Researcher: The target is a pyridoxamine 5'-phosphate oxidase family protein from Flexivirga: MSDLSEATAKALAKSKVAWLVLPDEQTVPVWYAAATDAALIVGGPGEQSVPELPPAIRVILRDKDTRAAVGPVDAWPVRLQPGTEPWEDAATALLAARQNNPPGGLREHWAAECTLWSIDLTGPHETDDEAQTVSS

The starting nanobody, numbered sequentially like the target, is: QVQLVESGGGLVQAGGSLRLSCAASGSISDIDGMGWYRQAPGKQRELVAAILSPDLTKYADSVKGRFTLSRDNAKNTVYLQMNSLKPEDTAVYYCNVDFKPDYWGQGTQVTVSS

Folding the sequences together gives this model.
Amino acid sequence: MSDLSEATAKALAKSKVAWLVLPDEQTVPVWYAAATDAALIVGGPGEQSVPELPPAIRVILRDKDTRAAVGPVDAWPVRLQPGTEPWEDAATALLAARQNNPPGGLREHWAAECTLWSIDLTGPHETDDEAQTVSS
Amino acid sequence: QVQLVESGGGLVQAGGSLRLSCAASGSISDIDGMGWYRQAPGKQRELVAAILSPDLTKYADSVKGRFTLSRDNAKNTVYLQMNSLKPEDTAVYYCNVDFKPDYWGQGTQVTVSS
């Protein structure tokens, strides 16, 4: 949470687009809905083309005011599961950000045919945070 | 709202060139990114070129080295210069803003004959 630089947090919150940078250096431009320290995206038929994301990628964000690139920064995609609270929250945020929604059924279409991702910009901190790894 | 009009398509022989234009109405300063997509009959729409910032431009592998994307902010216009055209480039070309499926123009047809 407090690990994001001020520039990264500002770009995440204010911009609407980013580039995903895959380990093979393939870049994928996406629109997203901002969440706390994460970018929420939807990919699939009728939406943007997002390949299966590996557990770690990089993201390049855009400063809304200067139009300059911010990053690349490390990011950790999480595939969200339909029917869970994180998926439902992400779908709500994505629907609010997706202007000119087609008639009816978009949330159902996303659950059935698409993938929602949370692109977490704060990394896992598991090695020293787990009690079992310390003096047990 | 931003509305988009694509133009510049047409029929051209293989090896030829075309320049597509995408004119945006409304405030182009609210647009974070722009892209050109294409769709051939019976196929899904695919990304051809995208720009996020002056230093960040992407091209599909199939068009790299042949297509050049540019932007004229004074005219609120994005261009796609297409050189060394191939029959495989035949498609309807769409301009898009912010990479959202909501922001499409009518498209402009490009047909490349052998």

Modeller: All structures and outcomes here are computed predictions, so real binding may differ.

Researcher: True or false: S29F/D98N strengthens predicted binding.

Modeller: False; it is essentially unchanged, so the start remains the baseline. In CDR1, F29 reaches target Q99. In CDR3, neutral N98 still touches target V17 but loses the salt bridge to target K16. Gain and loss may cancel.

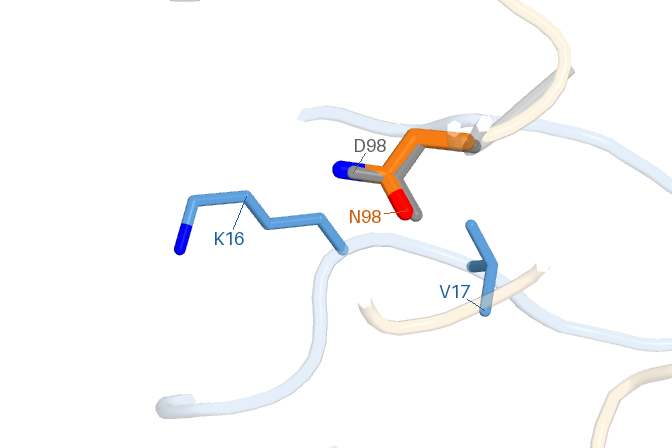
D98N beside target K16 and V17, with the old side chain gray, the new one orange and target residues blue. Each close-up shows one of several predicted models, with close polar atoms joined by dashes; the discussion ignores those that don't recur across predictions.

Researcher: Would you expect F99L/D102T to loosen the binder's hold?

Modeller: No, the modelled hold is about the same, and neither CDR3 swap is kept. Leucine covers target V17, P29 and V30 as phenylalanine does. T102 gives up the salt bridge to target R98, perhaps offset by a new one between binder D30 and target K16.

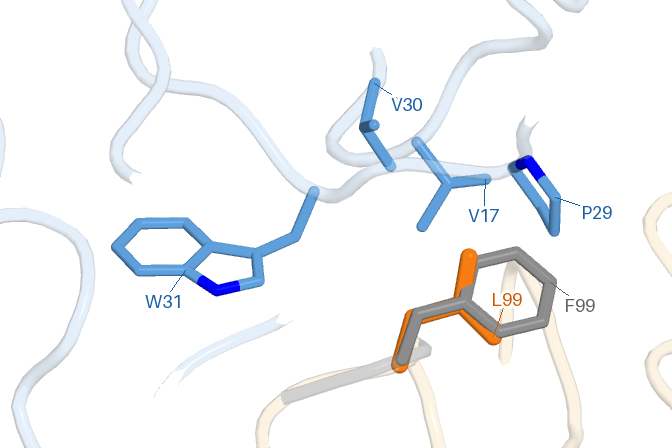
F99L beside target V17, P29, V30 and W31.

Researcher: How does I28Q/K100R change predicted affinity?

Modeller: It probably raises it, and this becomes the baseline. Position 28 in CDR1 loses its faint contact with target R67. Arginine rests against target W31 as lysine does, but without the hydrogen bond to target A97's backbone. These contacts don't explain the gain.

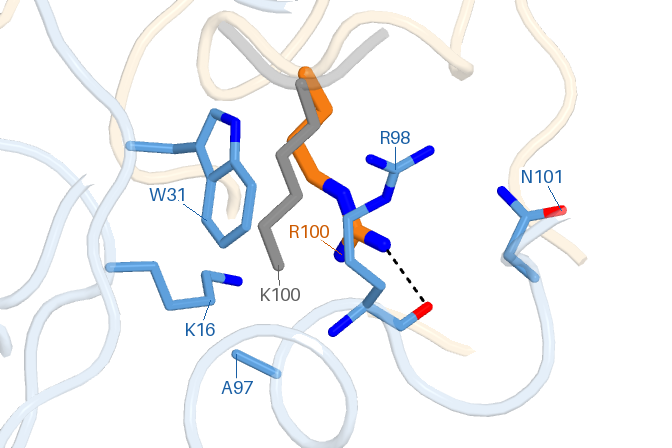
K100R beside target W31, A97 and R98.

Researcher: Would S29F/F99L help or hurt the interaction?

Modeller: Hurt, by the prediction, so the baseline stays. Neither residue at 29 settles against the target. L99 adds target V30, while binder L52 and D98 lose packing against target R62 and V17, respectively. The cause is unclear.

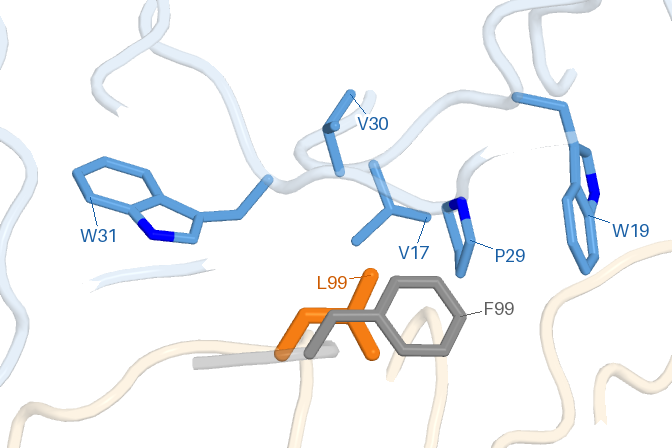
F99L amid target V17, W19, P29 and V30.

Researcher: True or false: P101F/D102R improves modelled binding.

Modeller: False; it gets far weaker, and both are dropped. Neither new CDR3 residue can be placed reliably. In the baseline, D102 pairs with target R98, so arginine may bring repulsion, while replacing the rigid proline may unsettle the loop.

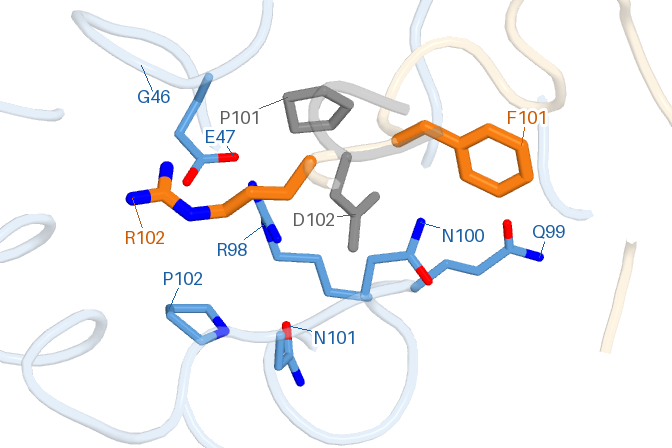
P101F/D102R with target E47, R98, Q99 and N100.

Researcher: Should L56I/K58R loosen the hold?

Modeller: Yes, it is predicted to loosen, so neither CDR2 swap stays. Isoleucine keeps leucine's contacts with target W19 and I60. R58 still meets target W19 and T27, but loses target P29 and the hydrogen bond to T27's backbone, which may be the cost.

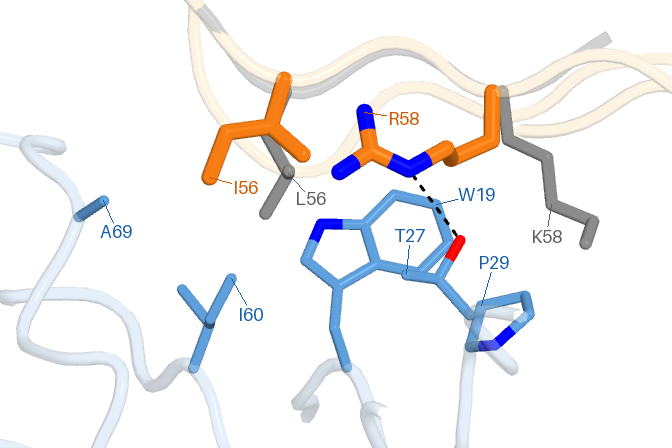
L56I/K58R beside target W19, T27, P29 and I60.

Researcher: What does R100S/D102Q do to affinity?

Modeller: It is expected to lower it, and the baseline stands. The short serine only grazes target W31. Q102 touches target R98, Q99 and N100 but cannot form a salt bridge. Broader contact apparently fails to replace the lost reach and charge.

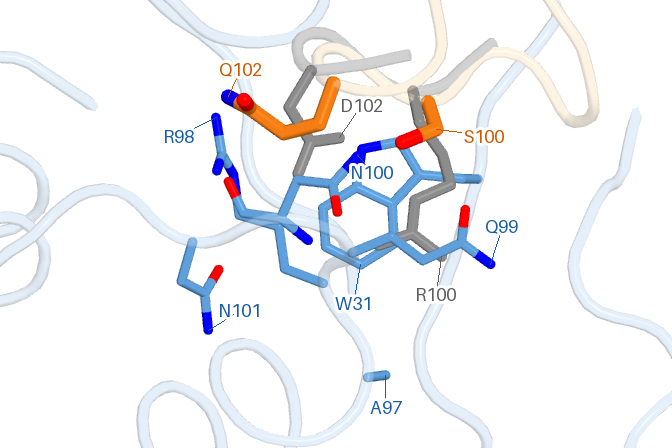
R100S/D102Q near target W31, R98, Q99 and N100.

Researcher: Does L52W/D98N help or hurt?

Modeller: It hurts predicted binding and is discarded. In CDR2, tryptophan keeps leucine's contacts and adds target I60 and L61, while N98 again loses the salt bridge to target K16. Either the added bulk or the missing charge could be responsible.

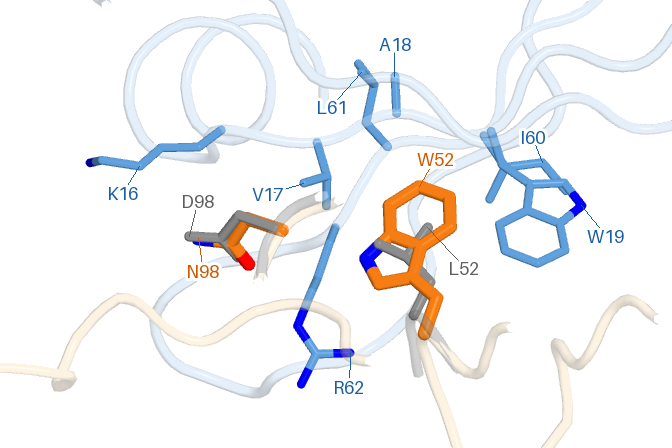
L52W/D98N beside target K16, W19, I60 and R62.

Researcher: True or false: F99Y/Y103H strengthens computed binding.

Modeller: False; it hardly moves, so the baseline stays. Y99 adds packing against target W19 and V30 and a hydrogen bond to that tryptophan. H103, further along CDR3, merely brushes target N100. Extra contacts need not make a better design.

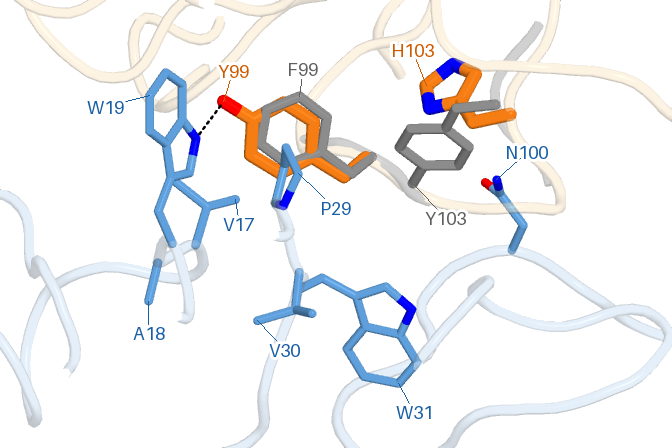
F99Y/Y103H near target V17, W19, V30 and N100.

Researcher: Would you expect F99V/R100F to weaken the grip?

Modeller: Yes, the modelled grip weakens greatly, and both are rejected. V99 touches target P29 and V30 but loses V17, perhaps being too short. F100 lies against target W31 and Q99, but removes a positive charge that may matter.

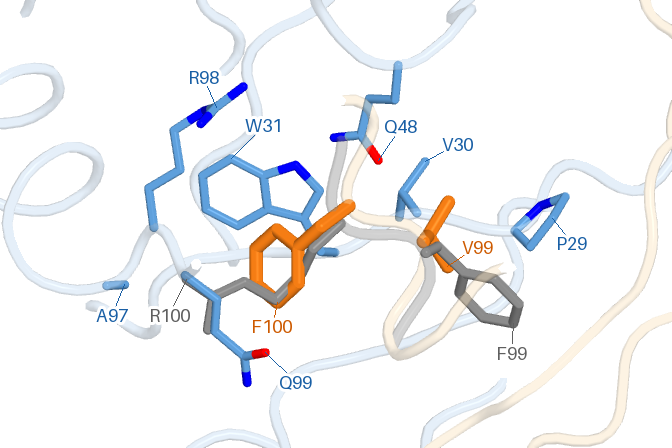
F99V/R100F beside target P29, V30, W31 and Q99.

Researcher: How does K58F/F99L change affinity?

Modeller: Predicted affinity rises, making this the baseline. F58 gives up the hydrogen bond to target T27 but stays against target W19 and P29, whose rings plausibly suit an aromatic partner better than a charged one. L99 spans target V17, P29 and V30. Earlier pairs containing F99L bring no gain, which hints at F58 without isolating it.

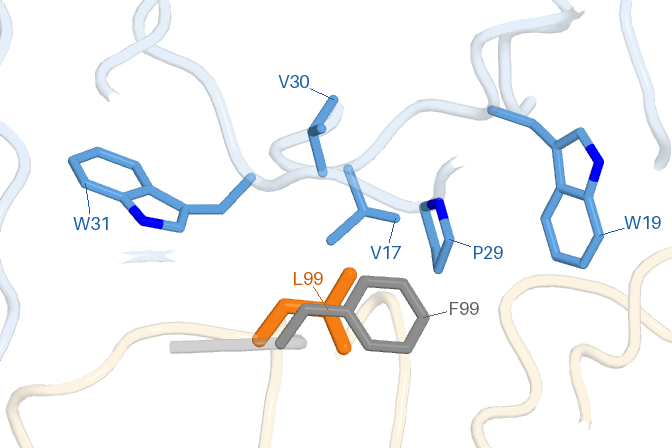
F99L beside target V17, W19, P29 and V30.

Researcher: Would Q28Y/L52E help or hurt?

Modeller: Help, in the prediction, and both join the baseline. Y28 makes no lasting target contact. E52 trades leucine's packing against target V17, A18 and P29 for a hydrogen bond to target W19 and a salt bridge with target R62. That polar match may contribute, though binder F58 also gains target Q26 and V28, and binder I31 gains a backbone hydrogen bond to target R67.

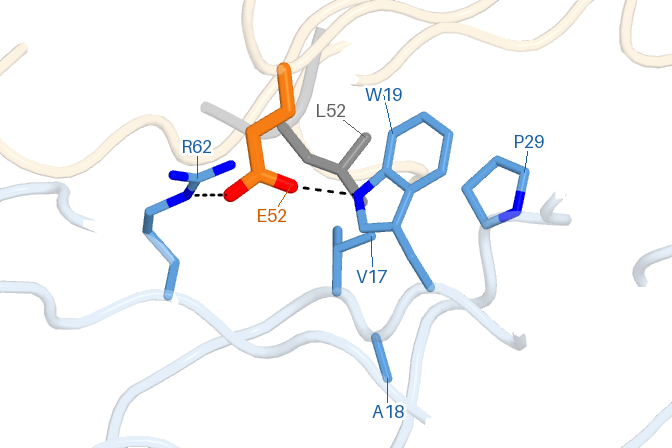
L52E beside target V17, W19 and R62.

Researcher: True or false: S29F/D55G tightens predicted binding.

Modeller: False; it weakens, and the baseline holds. F29 only skims target K16, and position 55 has no stable target contact either way. Binder F58 and Y59 lose contact with target Q26, possibly because glycine makes CDR2 more flexible.

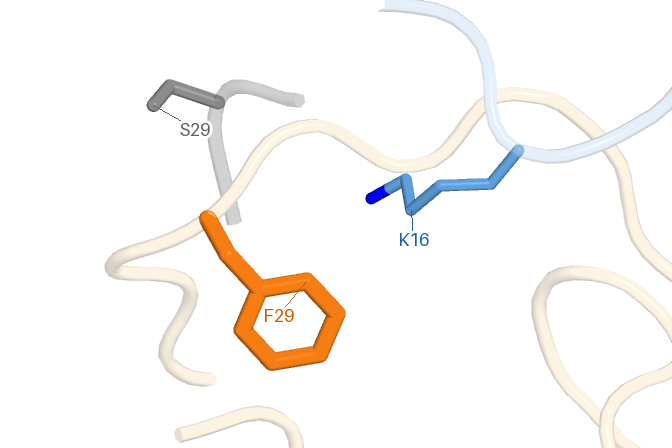
S29F near target K16, with the old binder laid onto the new pose.

Researcher: Would L56Y/D98E loosen the hold?

Modeller: Yes, the computed hold loosens, so neither is kept. Y56 adds target A69, and E98 restores a salt bridge to target K16, which the baseline's D98 only touches. But the hydrogen bonds from binder E52 to target W19 and binder I31 to target R67 disappear, suggesting the larger side chains disturb the fit.

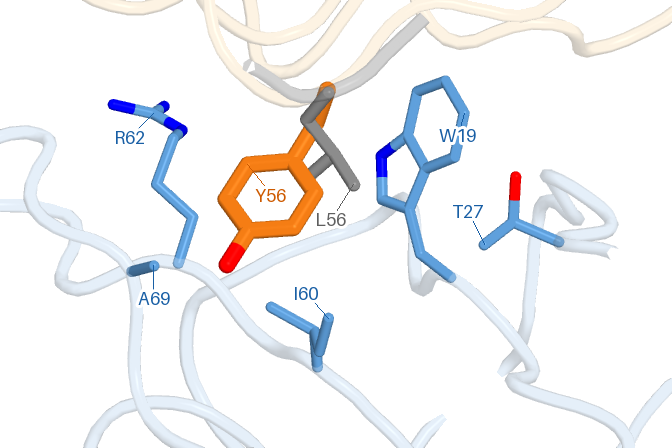
L56Y beside target W19, I60 and A69.

Researcher: How does D55G/L56M affect modelled affinity?

Modeller: It probably lowers it, leaving the baseline in place. Methionine keeps target W19 and I60, and G55 finds no partner. Binder F58 and Y59 again lose target Q26, as in the other D55G trial, consistent with an altered CDR2.

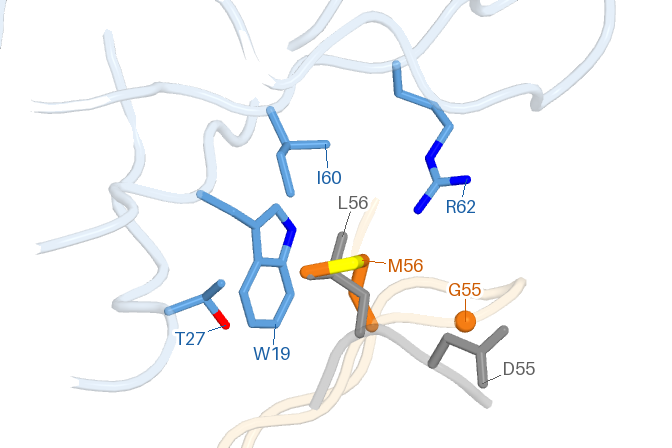
D55G/L56M near target W19, T27, I60 and R62.

Researcher: Is T57L/L99Y a help or a hindrance?

Modeller: A large predicted hindrance, so both are dropped. Position 57 in CDR2 remains marginal, Y99 loses target V30, and binder F58 and Y59 lose target Q26. Tyrosine at 99 is tolerated in an earlier trial, so its partner swap or the changed surroundings may matter.

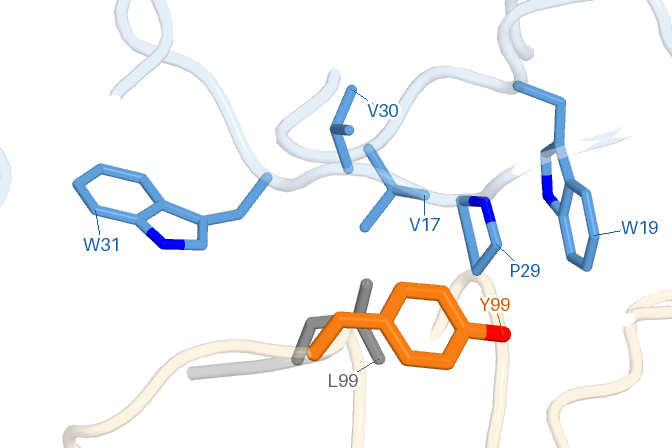
L99Y beside target V17, P29 and V30.

Researcher: Which design is best overall?

Modeller: The one carrying I28Y/L52E/K58F/F99L/K100R, predicted to be far better than the start, with a confidently modelled interface: QVQLVESGGGLVQAGGSLRLSCAASGSYSDIDGMGWYRQAPGKQRELVAAIESPDLTFYADSVKGRFTLSRDNAKNTVYLQMNSLKPEDTAVYYCNVDLRPDYWGQGTQVTVSS

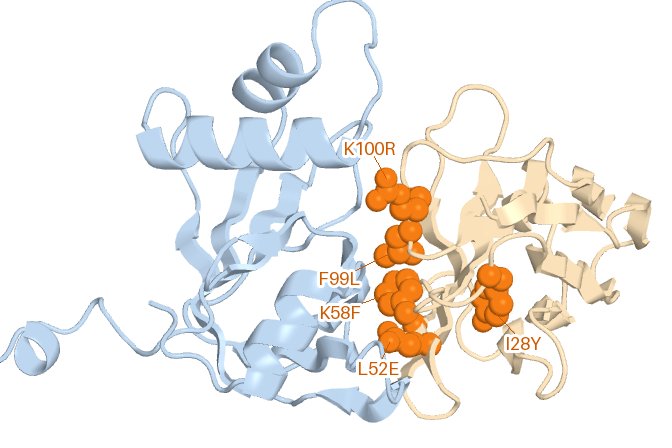
The final complex, with the target pale blue, the binder pale orange and side chains that differ from the start as orange spheres.

Researcher: What does this target want from a binder?

Modeller: The predictions favor a CDR2 built around target W19: glutamate at 52 to bond with it and target R62, leucine at 56 beside target I60, and phenylalanine at 58 over target P29. In CDR3, they favor leucine at 99 across target V17, P29 and V30, arginine at 100, which ends up bonded to target A97's backbone, proline at 101 against target W31, and aspartates at 98 and 102 facing target K16 and R98. Binder residues 30 to 32 add polar contacts with target K16, K64 and R67.

Because the swaps come in pairs, individual effects remain inferences. With that caveat, the predictions disfavor tryptophan at 52, glycine at 55, replacing L56, and especially P101F/D102R, F99V/R100F and T57L/L99Y.